Designing an antibody Fv against a Dysosmobacter DNA-binding protein

The target is a DNA-binding protein from Dysosmobacter: MSESRYYRDNLADILEFTEGRHLLSLEDVRRFTGIKKYSTLKNRFPFNGSKISAATLARSLSEVSK

The starting Fv, numbered sequentially along each chain, is the first baseline: VH: QVQLQESGPGLVKPSETLSLTCSVSGASVDDYHWIWIRQPAGKGLEWIGRFYSSDDIKYNPSLRSRVTMSVDTSKNQFSLKLTSVTAADTAVYYCARREYTYLLGRYRMYWGQGTLVTVSS VL: DIQMTQSPATLSASVGDRVSITCRASQSIDIYLAWYQQKPGKAPKLLIYKASTLQSGVPSRFSGSGSGSEFTLTISSLQPDDFAIYYCQQRGVTPSTFGQGTKVEIK

Backbone model:
């Protein structure tokens, strides 16, 4: 399954937050997720350098994490 | 608990500058989106602009030449200045905070109670 | 700027009625539409965001539908507390814009 059960909802929330921007900085992800620690963000999300696409972030957020 | 309270003079003379402050408790002005909205008596709502960061502020094009928004992190305040006011600027002014926190699954809009600004001689 | 047009401007109804308010955007805004309720002397209260997602604490008799350029707020059984002015707001394009409002009043 290429989409998780929450992917479309997460992408919509990200794009409402960014007002249509598809490329997010580390600071954008900090504010959107509420995760404050720099190392936690980099460990949890597949940044490419200092950026992550909205689609990639939405997929990462859609996984159930333990 | 997040609370927002507008303050400023209730009466402003034509051609002067309207200055309003939104005092914030229970949250930092450095997070989320901060918005000014106004409503003339008996009329609809008009979006004035929103603050995301010092490098990402958006203003309503109809007001762009007269409006400035800023944040003072030391006082935890979100401010509005509107220059060269006329009677058309008479309205209730609201500050608001748009919050989405993914970890909490929380989407919220926080509004101040509003403050009336009258532009009159 | 995207113009948001609400209809009707005024809606007279009785307690228990099913009522619907429509909001039309001059361009597609996808699902980035919010509905607000406002009572005299009070700030607006968010009811619905992303066209159909009910805000926490809002009664389930409120529902939203639509996407693109046509949106509907429905109150399934009108209650005394629901007599107010309702606004739609688009957040898909800057500047964000509001509809002119719909007053729901007692018949």
């Amino acid at each position: 399954m290429s989409e998780s059960r929450y992917y479309r909802d997460n992408l919509a929330d990200i794009l409402e937050f960014t007002e249509g921007r598809h490329l997010l900085s580390l600071e954008d992800v900090r504010r959107f997720t509420g995760i404050k620690k720099y190392s936690t963000l980099k460990n949890r999300f597949p940044f490419n350098g200092s950026k992550i696409s909205a689609a990639t972030l939405a997929r990462s957020l859609s996984e159930v994490s333990k | 608990q997040v609370q927002l309270q507008e303050s400023g003079p209730g009466l402003v003379k034509p051609s002067e500058t309207l200055s309003l402050t939104c005092s914030v408790s229970g949250a930092s002005v450095d997070d989320y989106h901060w918005i000014w909205i106004r409503q003339p008596a008996g009329k609809g709502l008009e979006w004035i602009g929103r603050f995301y960061s010092s490098d990402d502020i958006k203003y309503n094009p109809s007001l762009r030449s007269r409006v400035t928004m800023s944040v003072d992190t030391s006082k935890n305040q979100f401010s509005l200045k509107l220059t060269s006011v006329t009677a058309a600027d008479t309205a209730v002014y609201y500050c608001a905070r748009r919050e989405y926190t993914y970890l909490l699954g929380r989407y919220r809009m926080y509004w101040g109670q509003g403050t009336l600004v009258t532009v009159s001689s | 700027d995207i113009q948001m047009t609400q209809s009707p401007a005024t809606l007279s109804a009785s307690v228990g009625d099913r009522v619907s308010i429509t909001c039309r955007a001059s361009q597609s805004i996808d699902i980035y539409l919010a509905w607000y309720q406002q009572k005299p002397g009070k700030a607006p209260k968010l009811l619905i965001y992303k066209a159909s997602t009910l805000q926490s604490g809002v009664p389930s008799r409120f529902s939203g539908s639509g996407s693109g350029s046509e949106f509907t707020l429905t109150i399934s059984s009108l209650q005394p507390d629901d007599f107010a002015i309702y606004y739609c707001q688009q957040r898909g394009v800057t500047p964000s814009t509001f509809g002119q409002g719909t007053k729901v009043e007692i018949k």

Every structure and binding outcome here is a computer prediction, not a measurement.

What happens with heavy-chain Y102W and light-chain R91G? Predicted affinity decreases sharply. Y102 lay against target N10, F32 and L61, while R91 formed a salt bridge with target E16. The variant has no reliable pose, so extra bulk and lost charge are only possible explanations.

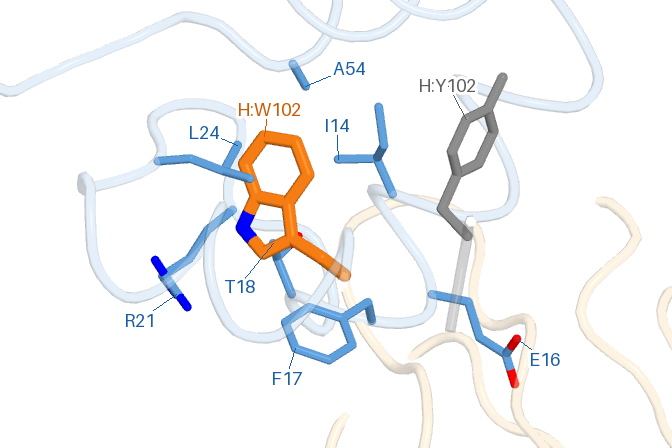
Heavy-chain Y102W overlaid on the earlier pose, with the old side chain gray, the new one orange and target residues, including E16, F17 and T18, blue. Throughout, dashed lines are the polar contacts of just the one model drawn; the text counts only contacts that most of the models share.

What about heavy-chain Y102F with light-chain R91S? This pair underperforms in silico. F102 keeps contact with target L61 but trades N10 and F32 for T33. Target E16 loses its salt bridge to R91 and its hydrogen bond to heavy-chain Y107, and a new bridge from heavy-chain K58 to target E19 apparently cannot compensate.

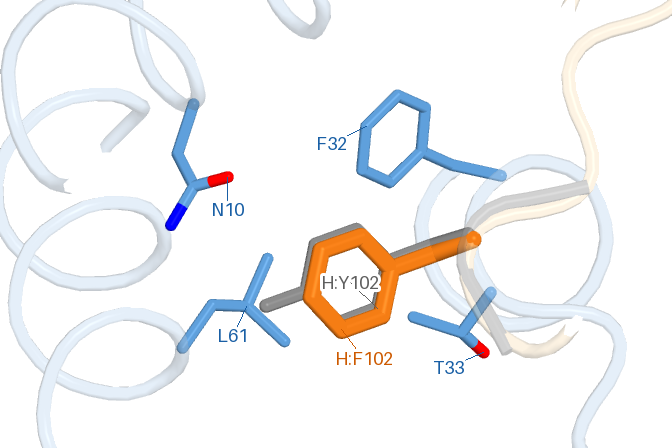
Heavy-chain Y102F with target N10, F32, T33 and L61.

How does heavy-chain Y52D fare with light-chain I31Y? It is predicted to impair binding severely, leaving no dependable pose. I31 only grazed target A12, whereas Y52 rested on target F17 and R31 and hydrogen-bonded to D28. Aspartate would remove that ring and bring negative charge near D28.

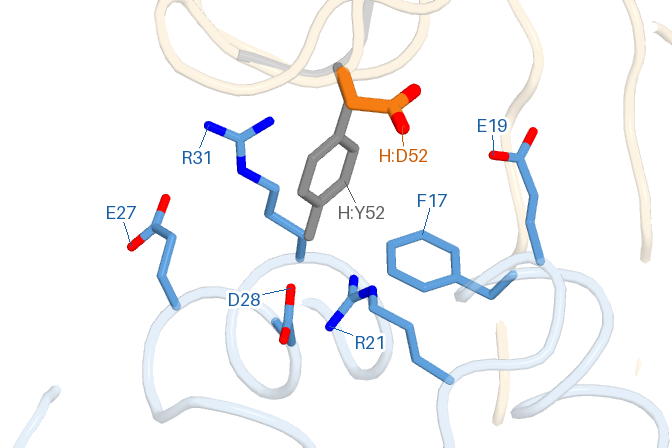
Heavy-chain Y52D overlaid on the earlier pose, near target F17, D28 and R31.

What follows from heavy-chain H33Y and light-chain L33V? Predicted affinity increases, and both replacements enter the baseline. The tyrosine keeps histidine's packing and hydrogen bond to the backbone of target F17, and also reaches E19. Nearby, heavy-chain Y32 gains contacts with target F17 and R31, and heavy-chain D31 switches its salt bridge from target K36 to R31. The light-chain site makes no lasting contact before or after, so the larger ring is the likelier cause, though it is not isolated.

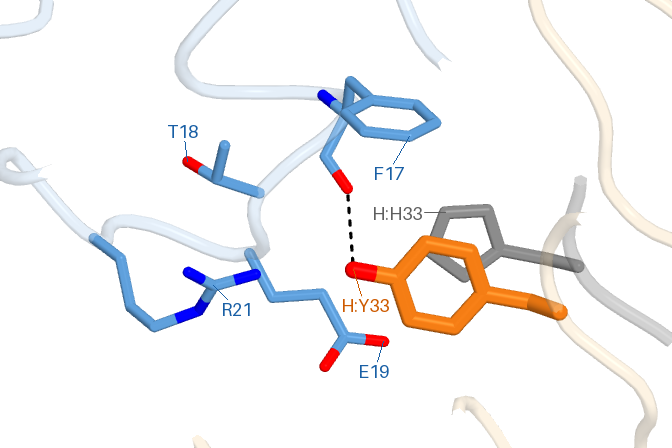
Heavy-chain H33Y with target F17, T18, E19 and R21.

Where does heavy-chain Y33K/Y100F lead? The variant underperforms the new baseline in silico. K33 forms a salt bridge with target E19 but gives up tyrosine's packing there, and heavy-chain Y32 leaves target F17. F100 retains its packing without the hydrogen bond to target D13. The added charge pairing seems not to repay these losses.

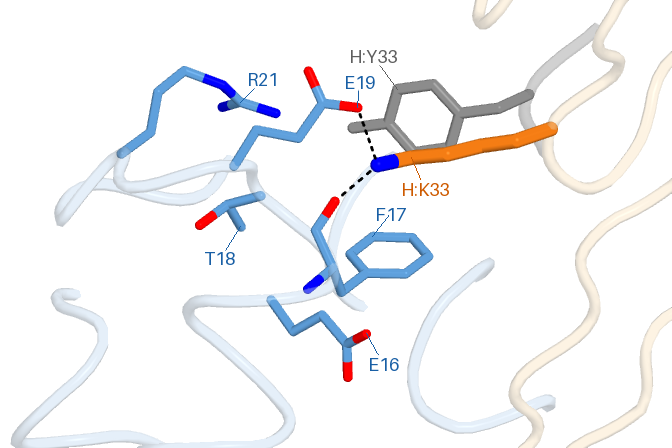
Heavy-chain Y33K with target E16, F17 and E19.

What do we expect of heavy-chain R50V/Y52F? Predicted affinity decreases steeply, and the Fv cannot be placed with confidence. Valine cannot reproduce the salt bridge from R50 to target E19, and phenylalanine lacks the hydroxyl for bonding to target D28. Either loss could matter.

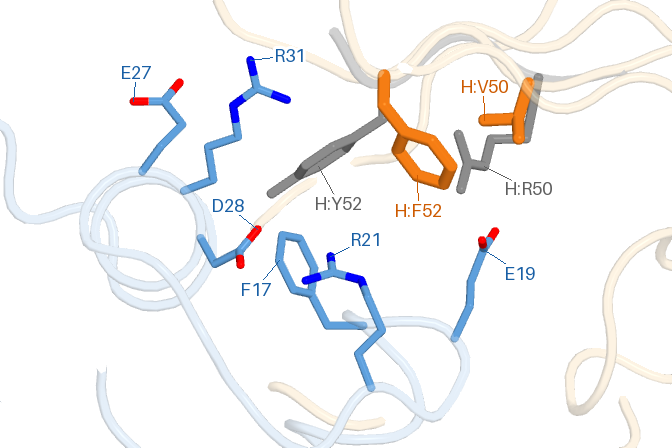
Heavy-chain R50V/Y52F overlaid on the earlier pose, near target F17, E19 and D28.

What if heavy-chain Y33K accompanies light-chain Y32F? Together they are predicted to impair binding. Lysine again pairs with target E19, but the ring's packing against F17 and E19 disappears. Light-chain F32 holds target E16 while losing L15. Reduced packing is a plausible cause on either chain.

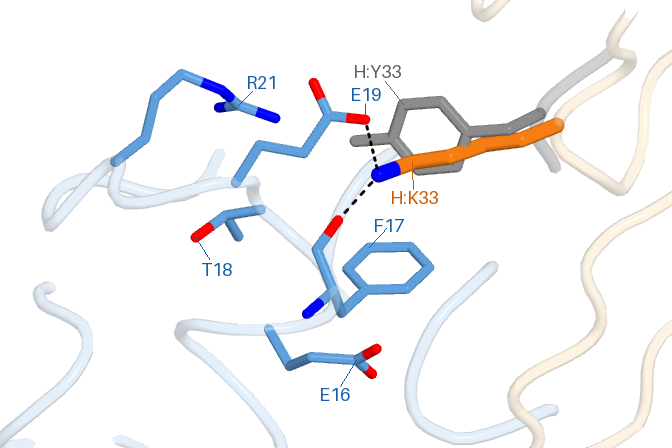
Heavy-chain Y33K beside target F17, E19 and R21.

How about heavy-chain Y33H/Y52H? It underperforms by a wide margin in silico, with no trustworthy pose. Position 33 returns to its starting residue, while the shorter histidine at 52 may be unable to span target F17, D28 and R31 as tyrosine did.

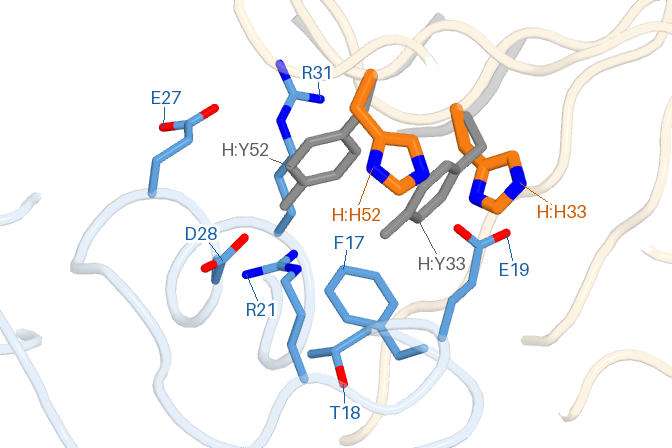
Heavy-chain Y33H/Y52H with target F17, E19, D28 and R31.

What does light-chain Y32F/T94L do? It is predicted to improve binding and becomes the baseline. F32 adds target A12 to the contacts with L15 and E16. L94 settles against target E19, which threonine did not steadily reach, and heavy-chain R50 now packs there too. Covering the glutamate's carbon stem while preserving its salt bridge may help outweigh a lost backbone hydrogen bond between heavy-chain L103 and target T33.

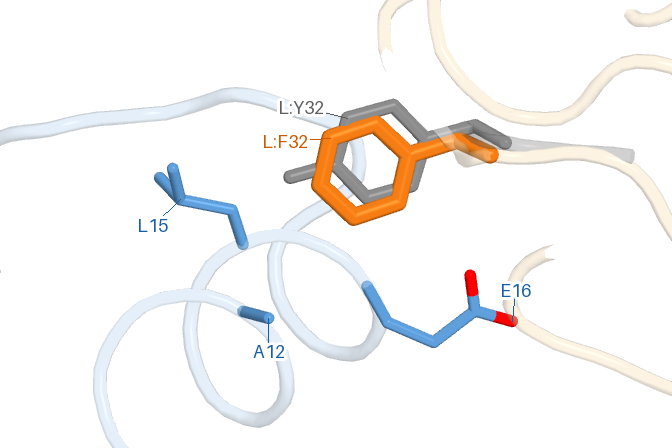
Light-chain Y32F with target A12, L15 and E16.

What comes of heavy-chain G105H/Y107F? The pair outperforms the baseline in silico and is carried forward. F107 gives up a hydrogen bond to target E16 but lies across D13, E16 and F17. H105 brushes target N10 and D13, where glycine had no stable contact. Broader ring packing on this helix may explain the gain, although histidine could contribute.

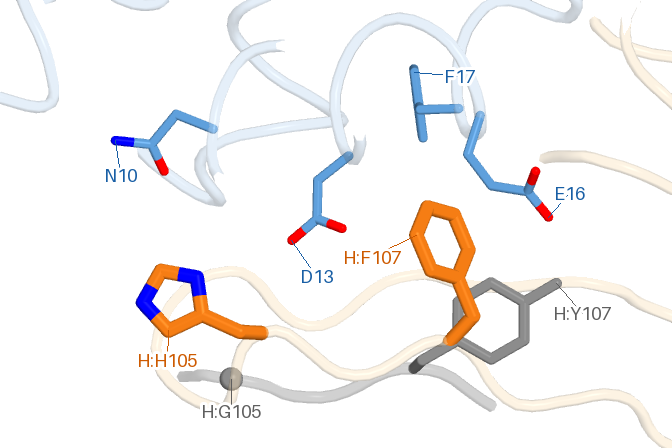
Heavy-chain G105H/Y107F with target N10, D13, E16 and F17.

And heavy-chain Y100F with light-chain F32Y? Predicted affinity is essentially unchanged, so the baseline stays. F100 loses the hydrogen bond to target D13, light-chain Y32 gains one to the backbone of target A12, and both rings keep their packing. The hydroxyls may matter little, or their effects may cancel.

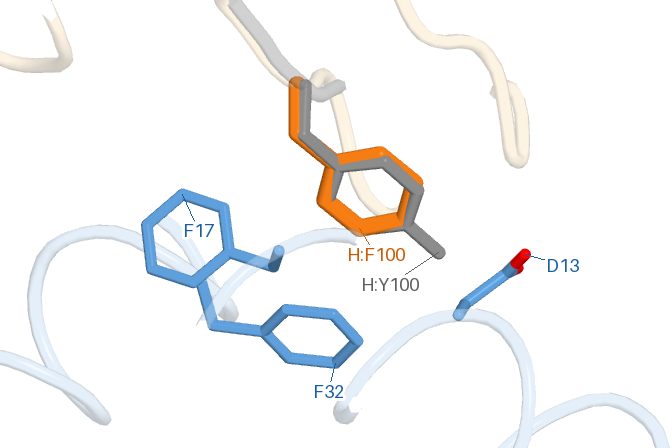
Heavy-chain Y100F with target D13, F17 and F32.

How does the design respond to heavy-chain Y32A and light-chain R91Y? Predicted affinity decreases greatly. Alanine merely grazes target R31, where the ring covered both F17 and R31. Y91 still touches and hydrogen-bonds to target E16, but a neutral side chain cannot supply the salt bridge. Both losses may contribute.

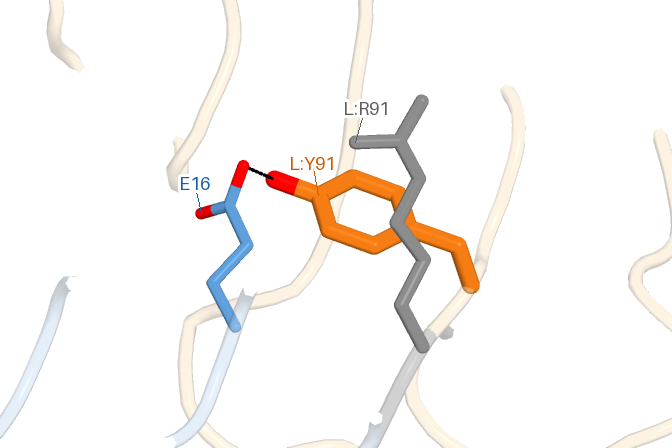
Light-chain R91Y with target E16.

What happens when heavy-chain Y33K joins light-chain L94T? The combination is predicted to impair binding severely. K33 pairs with target E19, but heavy-chain R98 shifts its bridge from E19 to E16, and T94 hardly reaches E19. Heavy-chain positions 32 and 33 also stop packing against target F17. Once more, charge appears a poor substitute for close fit.

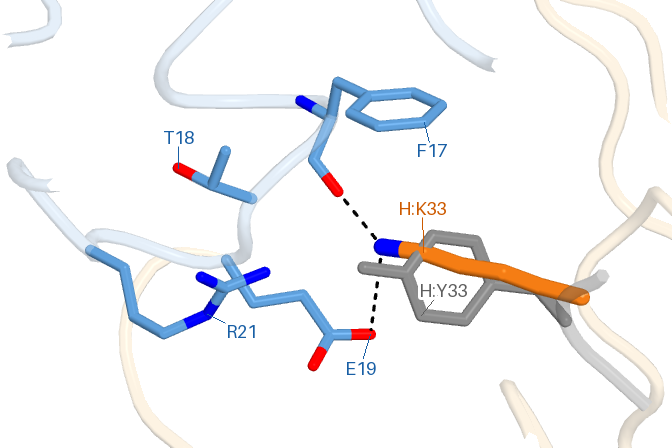
Heavy-chain Y33K among target F17, T18, E19 and R21.

What of heavy-chain F107Y with light-chain F32E? This variant underperforms badly in silico and has no convincing pose. Tyrosine at 107 was tolerated earlier, which casts suspicion on the glutamate: it replaces a ring lying on target A12, L15 and E16 with a charge that E16 could repel.

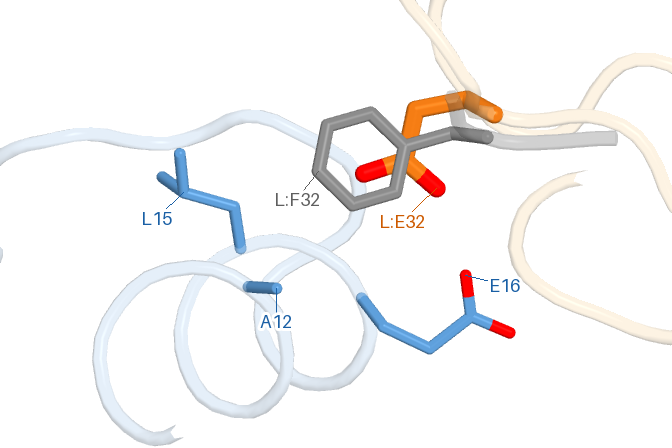
Light-chain F32E overlaid on the earlier pose, near target A12, L15 and E16.

Where does heavy-chain R50H/F107R take us? Predicted affinity decreases sharply, and the binding geometry becomes uncertain. Histidine, shorter and mostly neutral, probably cannot maintain the salt bridge to target E19. Arginine at 107 might complement target D13 and E16, but it sacrifices the ring that lay across them and F17.

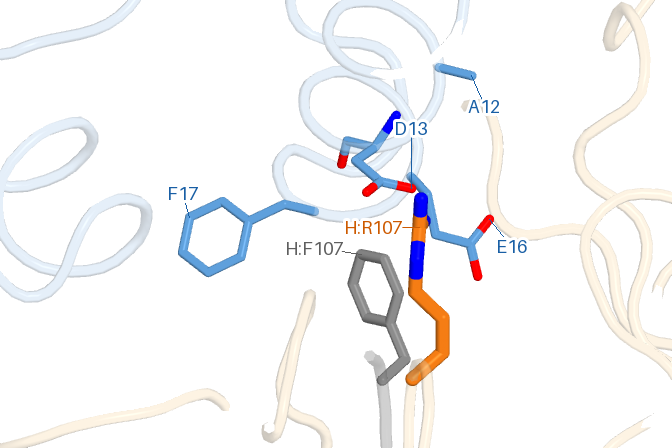
Heavy-chain F107R overlaid on the earlier pose, near target D13, E16 and F17.

How does heavy-chain Y32D/Y100K compare? It underperforms heavily in silico. K100 makes a salt bridge with target D13, yet neither replacement retains contact with target F17, and D32 only skims target R31. Heavy-chain R98 also loses its bridge to target E19. Stripping rings from around F17 again looks costly.

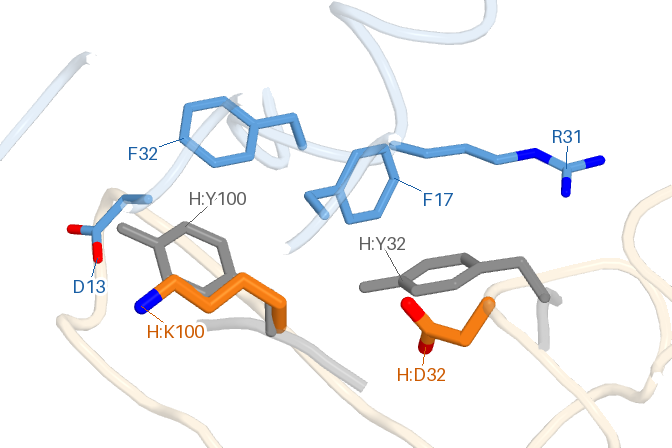
Heavy-chain Y32D/Y100K with target D13, F17, R31 and F32.

What is the effect of heavy-chain R98K/F107A? It is predicted to impair binding. K98 keeps the hydrogen bond to the backbone of target E16 but loses the bridge to E19, despite retaining a positive charge. A107 no longer engages target D13, E16 or F17, presumably because it is too short.

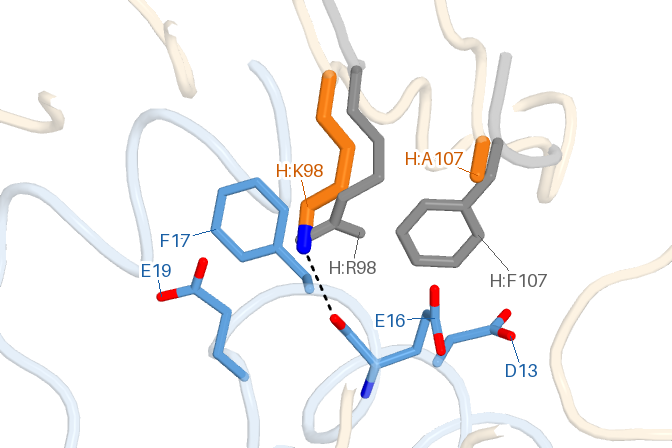
Heavy-chain R98K/F107A with target D13, E16, F17 and E19.

The best design overall carries heavy-chain H33Y/G105H/Y107F and light-chain Y32F/L33V/T94L. It has a confidently modelled interface and far outperforms the start in silico: VH: QVQLQESGPGLVKPSETLSLTCSVSGASVDDYYWIWIRQPAGKGLEWIGRFYSSDDIKYNPSLRSRVTMSVDTSKNQFSLKLTSVTAADTAVYYCARREYTYLLHRFRMYWGQGTLVTVSS VL: DIQMTQSPATLSASVGDRVSITCRASQSIDIFVAWYQQKPGKAPKLLIYKASTLQSGVPSRFSGSGSGSEFTLTISSLQPDDFAIYYCQQRGVLPSTFGQGTKVEIK

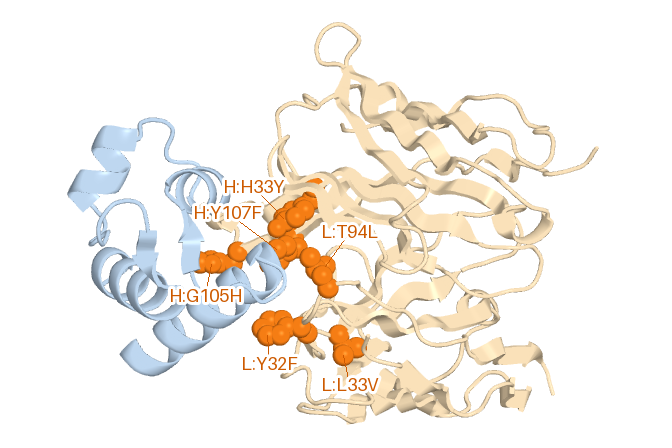
The final complex, with the target pale blue, the binder pale orange and side chains that differ from the start as orange spheres.

So what does this target want? Because replacements came in pairs, preferences at single positions are inferences. The predictions favor aromatic rings around target F17: tyrosines at heavy-chain 32, 33 and 52, phenylalanine at 107, and tyrosine or perhaps phenylalanine at 100. A ring at light-chain 32 covers target A12, L15 and E16, while heavy-chain Y102 covers target F32, T33 and L61.

They also favor keeping positive partners for the target's acids: heavy-chain R50 and R98 for E19, light-chain R91 for E16 and, though it was never varied, light-chain K50 for D13. Leucine at light-chain 94 adds nonpolar contact with target E19. The predictions argue against removing those arginines, or exchanging interface rings for small or charged side chains, even where a new salt bridge forms.